Target sequence: MSEPLVVALSKRQLEAYNRADLDAFCACYHADVMVLDHEGTCTTRGMDAFRERYRTMFDAHRDVHGRVDERIVLGEHVVELEHWSRVRKDTGERVSGTVVVRYTEQDGLIRIAEFLRPRG

Starting binder sequence: GEEEREEAIEEAKELLAELKEDHRDILEYLRELKRQQPREQQRKIRRFIRKVRKVQAENLEELEEILELLEGGGEEAVDEFYRFFRRYYSGGQ

Here is the predicted structure of the unmutated complex.
Amino acid sequence: MSEPLVVALSKRQLEAYNRADLDAFCACYHADVMVLDHEGTCTTRGMDAFRERYRTMFDAHRDVHGRVDERIVLGEHVVELEHWSRVRKDTGERVSGTVVVRYTEQDGLIRIAEFLRPRG
Amino acid sequence: GEEEREEAIEEAKELLAELKEDHRDILEYLRELKRQQPREQQRKIRRFIRKVRKVQAENLEELEEILELLEGGGEEAVDEFYRFFRRYYSGGQ
């Protein structure tokens, strides 16, 4: 039984994220990608804005790392508890937190990323 | 100073209330998701919820400790609070 596509995509984008590989990271996402906050508000729409969001983040930080220990798989959706950490280049401060994320696959790519609580 | 500390106290109290509301909202979502699933999947979702609740408790404890330091006159906690505040609103990933 092969792994659900949305899970494979979530792992692939996380691997790229952990390498700060913007091209590989964005390749996991749909041209019409939407990033939603916990209230369902779209904070990033489309590949141009999505790429710029993460380019800015990768440029401003080093030691970018995410880890996912648990996944709930629901058809084209996966819900993950992600632990993230990175170092701000401007201050040298390590910042870290945890977020619940839901990824939705459509047309073979991640179409929607929802950053649910807890944030921190 | 004193003025900045008092402002941080008020903002910390507001954030604490917001954090508790956010925590409740995601738990309601996960519990409803669980109820819609077969028994085997429900066990997995219960484990997921336990991990979420552990993280929530850690975040609450951290903010509550910061608020206690601020209320006790600890000016050094002002910087600690605003680091927590910025982390909370950074969006995570």

The target is a bacterial SnoaL-like domain-containing protein, and the binder is a 93-residue minibinder with three helices. The site runs across the target's strands, taking in Ile72, Val79, Leu81, Trp84 and Leu116, with the charged Glu70 and Arg117 alongside. The binder's tail reaches toward the target's helical residues Tyr17 and Tyr54. All structures and binding effects described here are computer predictions, not laboratory measurements. Each variant is built on the best design so far and compared with it.

## Lysine at 29

In the binder's first helix, Tyr29 hydrogen-bonds to target Arg102 and rests against Leu116. What does Y29K do?

It ranks worse and is dropped. The lysine turns to target His38, touching it and bonding to its backbone. That probably cannot replace a side chain offering both a ring for Leu116 and a hydroxyl for Arg102.

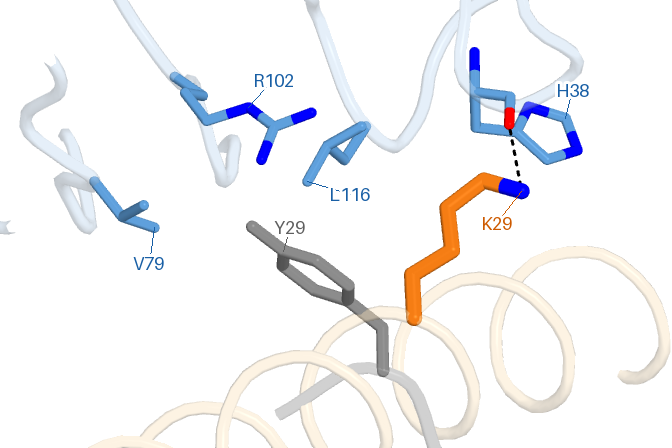
Y29K beside target His38, Val79, Arg102 and Leu116, with the old side chain gray, the new one orange and target residues blue. These views use one predicted model apiece and draw its polar contacts as dashes; the text goes by what most predictions agree on, which may be fewer bonds.

## Glycine at 48

Phe48, in the binder's second helix, lies against target Glu70, Ile72, Val79, Glu80 and Leu81. How does F48G fare?

Predicted affinity decreases sharply, so phenylalanine stays. Glycine only grazes Glu70, and binder Gln41 loses its bond to the backbone of target Val73. Removing the ring likely leaves a largely hydrophobic patch unfilled, and glycine also tends to weaken helices.

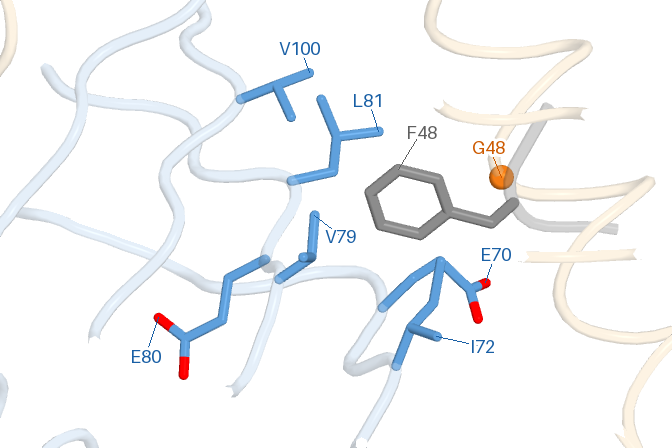
F48G with target Glu70, Ile72, Val79, Glu80, Leu81 and Val100.

## Methionines at 18 and 33

In the first helix, binder Glu18 has no steady partner, while Leu33 touches target Leu74. Does E18M+L33M change anything?

The pair is predicted to be tolerated, without gain, and is not kept. Met18 finds no lasting contact, while Met33 touches target Leu74 and Val79. Flexible, nonpolar methionine seems a fair substitute for leucine.

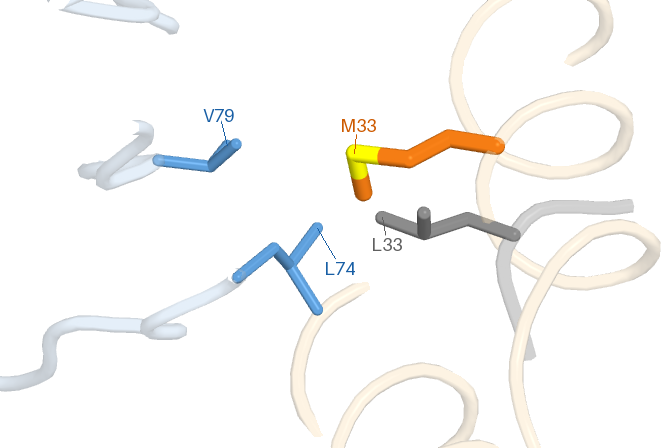
L33M with target Leu74 and Val79.

## Glutamine at 87

Arg87, in the binder's third helix, leans on target Trp84 and Ser96 and bonds to the Ser96 backbone. What follows from R87Q?

It is expected to enhance affinity and is carried forward. Gln87 keeps the backbone bond and now touches target Val95, while binder Ile26 gains target Val100. A shorter, neutral side chain may suit a strand region that already carries several arginines.

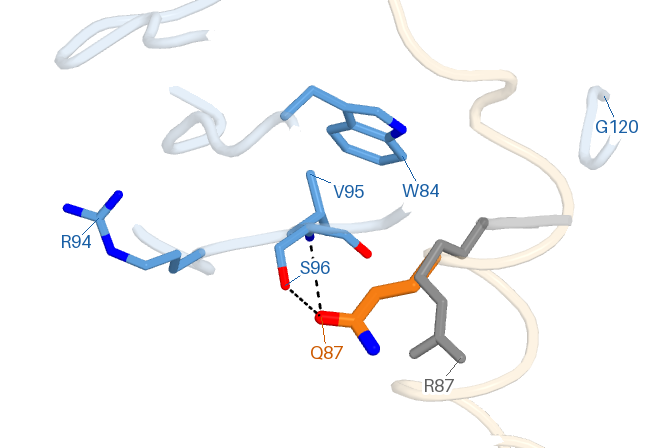
R87Q with target Trp84, Arg94, Val95, Ser96 and Gly120.

## Arginines 83 and 86

Binder Arg83 brushes target Glu93 and Arg94. Binder Arg86 forms a salt bridge with Glu93 but sits near target Arg88, a like charge. How does R83Q+R86K compare?

It is inferior by the score and is set aside. Lys86 keeps the salt bridge, Gln83 remains peripheral, and binder Ile26 loses target Val100. The local contacts offer no clear explanation, and neither swap can be blamed alone.

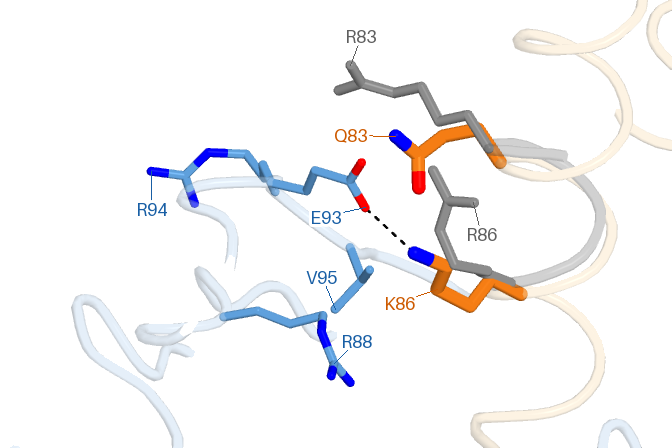
R83Q+R86K with target Arg88, Glu93, Arg94 and Val95.

## Aspartate at 93

The binder's last residue, Gln93, touches target Tyr17 and Phe115 and hydrogen-bonds to Glu82 and Tyr103. What happens with Q93D?

Predicted affinity is about level, and glutamine stays. Asp93 instead forms a salt bridge with target Arg86, touches Met57 and bonds through its backbone to Tyr54. The tail appears to trade one set of partners for a comparable one.

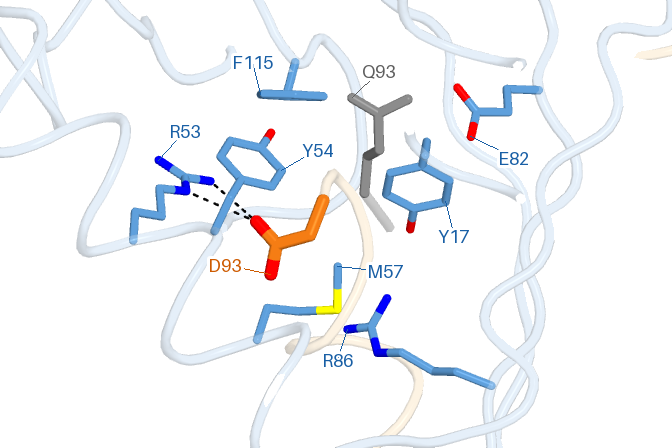
Q93D with target Tyr17, Arg53, Tyr54, Met57, Glu82, Arg86 and Phe115.

## Glutamine at 22

Asp22, in the binder's first helix, forms a salt bridge with target Arg117. What is the effect of D22Q?

The swap is expected to reduce affinity and is discarded. Gln22 lies against target Pro118 instead. A neutral amide cannot pair charges with arginine, which is the likely cost.

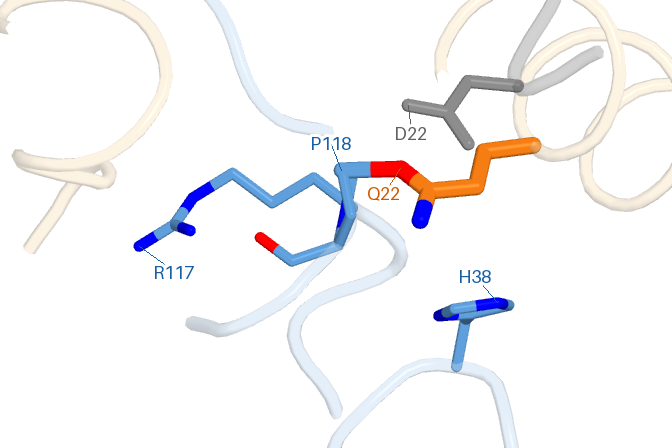
D22Q with target His38, Arg117 and Pro118.

## Positions 75 and 92

Binder Glu75, in the third helix, has no steady target contact, and Gly92 in the tail bonds through its backbone to target Arg86. Where does E75M+G92P rank?

It ranks better and becomes the best design so far. Pro92 nestles against target Trp84, Val99 and Phe115, and binder Gly91 takes over the Arg86 bond. Proline plausibly adds nonpolar surface while stiffening the tail. Met75 has no stable partner, though the two swaps are not tested apart.

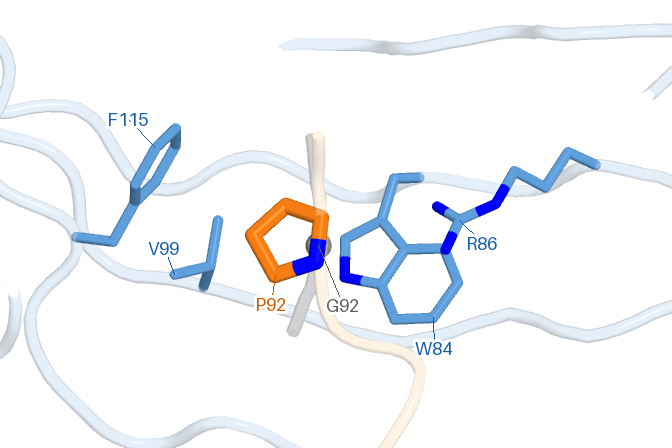
G92P with target Trp84, Arg86, Val99 and Phe115.

## Positions 33 and 55

Binder Leu33 now touches target Ile72 and Leu74, and Val55 in the second helix touches target Thr98. What does L33F+V55L bring?

It is predicted to be very damaging and is dropped. Phe33 trades target Leu74 for Val79, Leu55 adds Leu81, and binder Asp22 loses its salt bridge to target Arg117. Extra bulk at either position may shift the helices out of place.

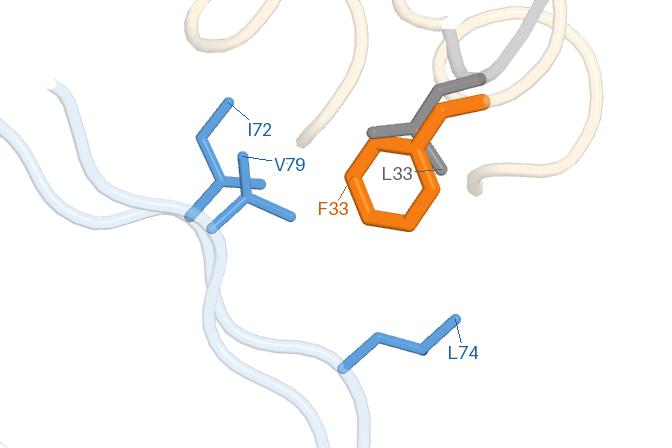
L33F with target Ile72, Leu74 and Val79.

## Histidine at 93

Binder Gln93 now sits against target Tyr54 and Met57, with a backbone bond to Tyr54. Does Q93H matter?

The ranking hardly moves, and glutamine is retained. His93 hydrogen-bonds to target Arg53 and Tyr54 and touches Phe115. This region seems to offer alternative partners for different polar groups.

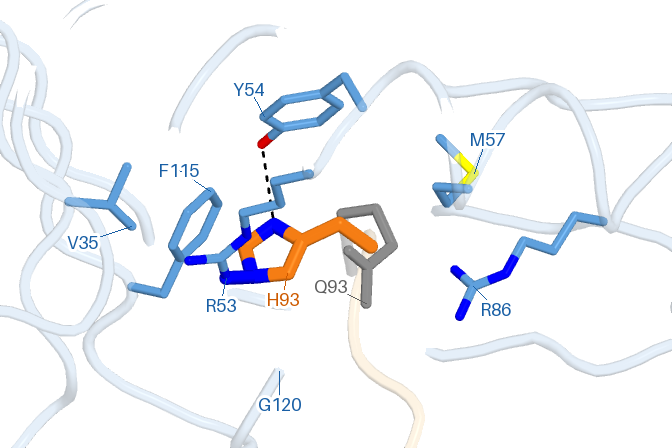
Q93H with target Val35, Arg53, Tyr54, Met57, Arg86, Phe115 and Gly120.

## Positions 88 and 92

Binder Tyr88, in the third helix, rests on target Arg119, and Pro92 on target Trp84, Val99 and Phe115. How does Y88E+P92L perform?

Predicted affinity decreases, so both swaps are abandoned. Glu88 has no steady contact. Leu92 keeps target Phe115 and gains a backbone bond to Arg53, but leaves Trp84 and Val99. Losing the tyrosine's packing, the proline's fit or both could be responsible.

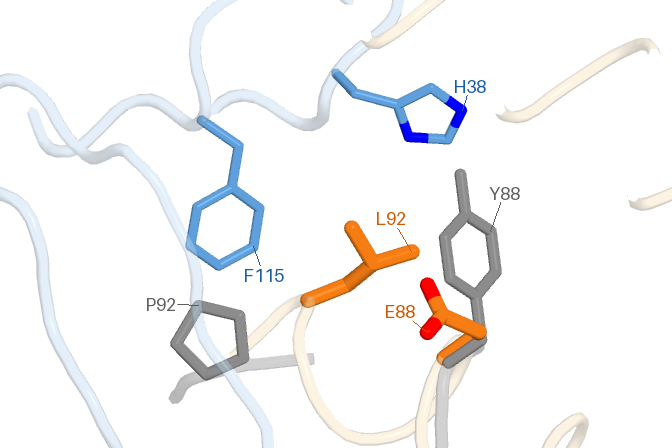
Y88E+P92L with target His38 and Phe115, the old binder laid onto the new pose.

## Positions 26 and 48

Binder Ile26, in the first helix, touches target Val100 and Arg117. Phe48 covers the patch around target Ile72, Val79, Leu81 and Val100. What comes of I26T+F48R?

It ranks far worse and is rejected. The prediction cannot place the binder with confidence, so no new contacts can be described. Both swaps bring polar groups to nonpolar surface, a probable cause, though their shares are unknown.

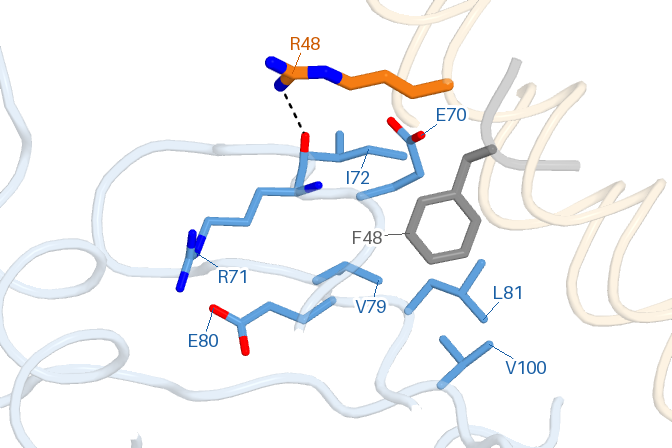
F48R with target Glu70, Arg71, Ile72, Val79, Glu80, Leu81 and Val100.

## Positions 87 and 91

Binder Gln87 touches target Val95 and hydrogen-bonds to Ser96, while Gly91 bonds through its backbone to target Arg86. What does Q87S+G91P do?

The variant is superior by the score, and both swaps are carried forward. Ser87 keeps Val95 and the Ser96 backbone bond, and Pro91 keeps the Arg86 bond. Binder Ser90 and Gln93 regain target Trp84 and Tyr17, respectively. A second proline may steady the tail, or the smaller serine may let it settle closer.

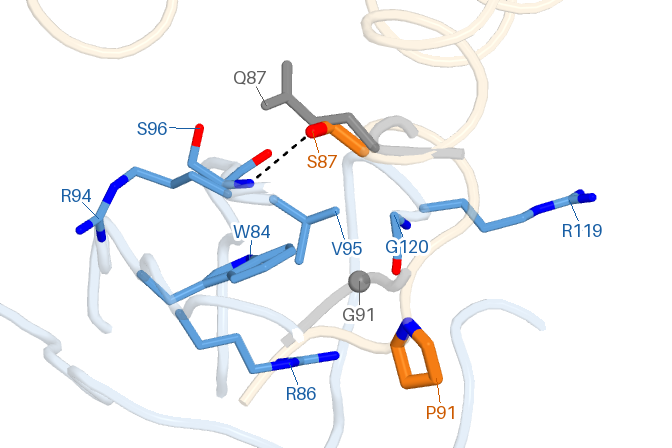
Q87S+G91P with target Trp84, Arg86, Arg94, Val95, Ser96, Arg119 and Gly120.

## Aspartate at 33

Binder Leu33 lies against target Leu74. How does L33D compare?

The swap is predicted to be damaging, and leucine stays. Asp33 still touches Leu74, but a carboxylate is probably a poor neighbor for that nonpolar side chain.

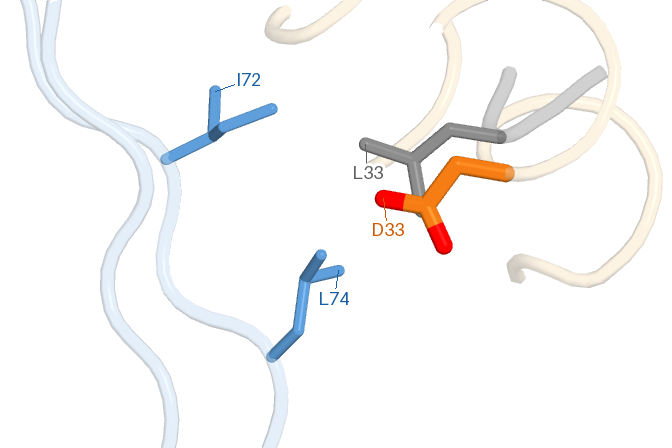
L33D with target Ile72 and Leu74.

## Positions 90 and 93

Binder Ser90 touches target Trp84 and Val95. Gln93 touches target Tyr17 and Phe115 and bonds to Tyr54, Glu82 and Tyr103. What is the result of S90A+Q93R?

Expected affinity is essentially unchanged, and the pair is not adopted. Ala90 keeps serine's partners. Arg93 forms a salt bridge with target Glu82, bonds to Gln13 and reaches Leu14 and Trp84. Burying a long, charged side chain may cost as much as these contacts return.

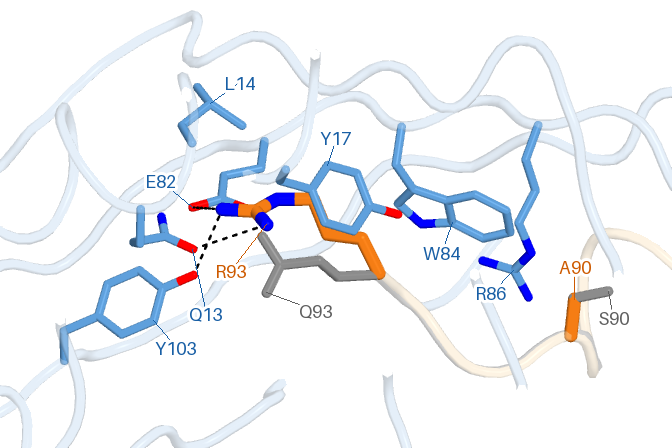
S90A+Q93R with target Gln13, Leu14, Tyr17, Glu82, Trp84, Arg86 and Tyr103.

## Positions 33 and 45

Binder Leu33 meets target Leu74, and Ile45 in the second helix meets target Ile72. How does L33Y+I45L fare?

It is inferior by the score and is not kept. Tyr33 extends to target Val79 and Arg102, and Leu45 still touches Ile72. As with phenylalanine, a ring at 33 may be too bulky, but each was tried only alongside another swap.

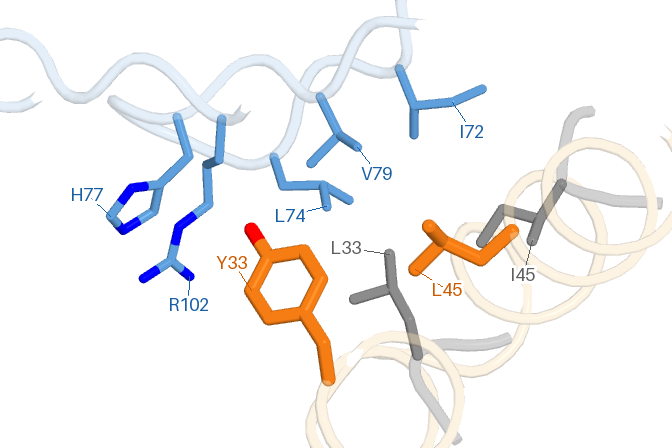
L33Y+I45L with target Ile72, Leu74, His77, Val79 and Arg102.

## Aspartate at 18

Binder Glu18 now forms a salt bridge with target Arg119. What does E18D change?

It is predicted to be neutral, and glutamate stays. The shorter Asp18 has no steady contact, suggesting that this bridge contributes little.

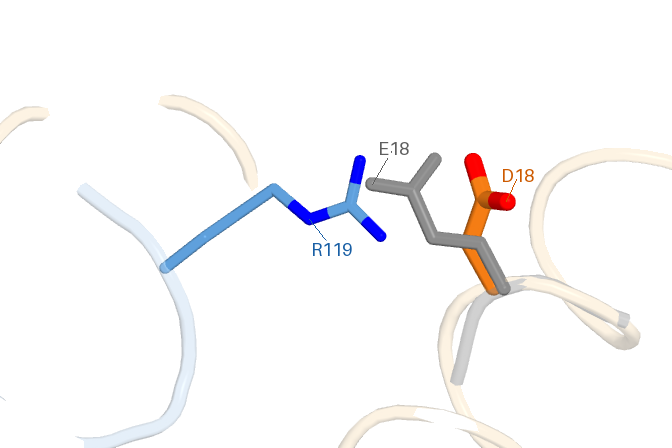
E18D with target Arg119.

## What the target asks of a binder

The best design overall carries E75M+Q87S+G91P+G92P. It ranks far better than the start, and its interface is predicted with confidence.

Final binder sequence: GEEEREEAIEEAKELLAELKEDHRDILEYLRELKRQQPREQQRKIRRFIRKVRKVQAENLEELEEILELLEGGGMEAVDEFYRFFRSYYSPPQ

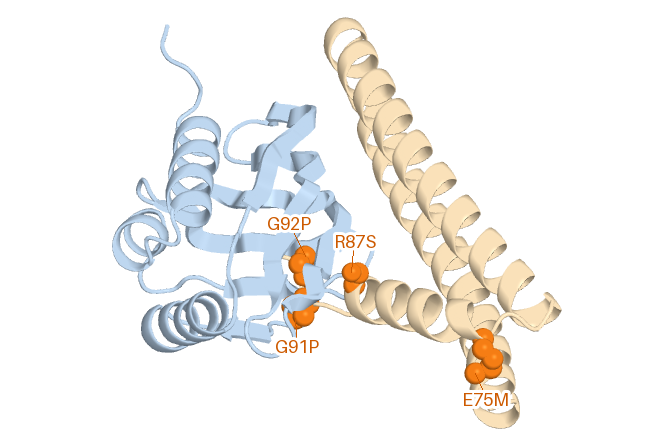
The final complex, with the target pale blue, the binder pale orange and side chains that differ from the start as orange spheres.

The predictions favor a hydrophobic center, with binder Phe48 over target Ile72, Val79, Leu81 and Val100, flanked by binder Ile26 and Ile45. Binder position 33 suits leucine or methionine against target Leu74. At the edges, they favor binder Tyr29 for target Arg102 and Leu116, and an acidic residue at binder position 22 for target Arg117.

Toward the binder's tail, the best-ranked design has a small, neutral residue at 87 that bonds to the backbone of target Ser96. Prolines follow at 91 and 92, the latter against target Trp84, Val99 and Phe115. Binder position 93 accepts varied polar or charged side chains, and position 18 appears undemanding.

The predictions argue against emptying position 48, putting charge on the nonpolar patch, or neutralizing Asp22. Less certainly, they also disfavor aromatic rings at 33 and replacing Tyr88 and Pro92 together.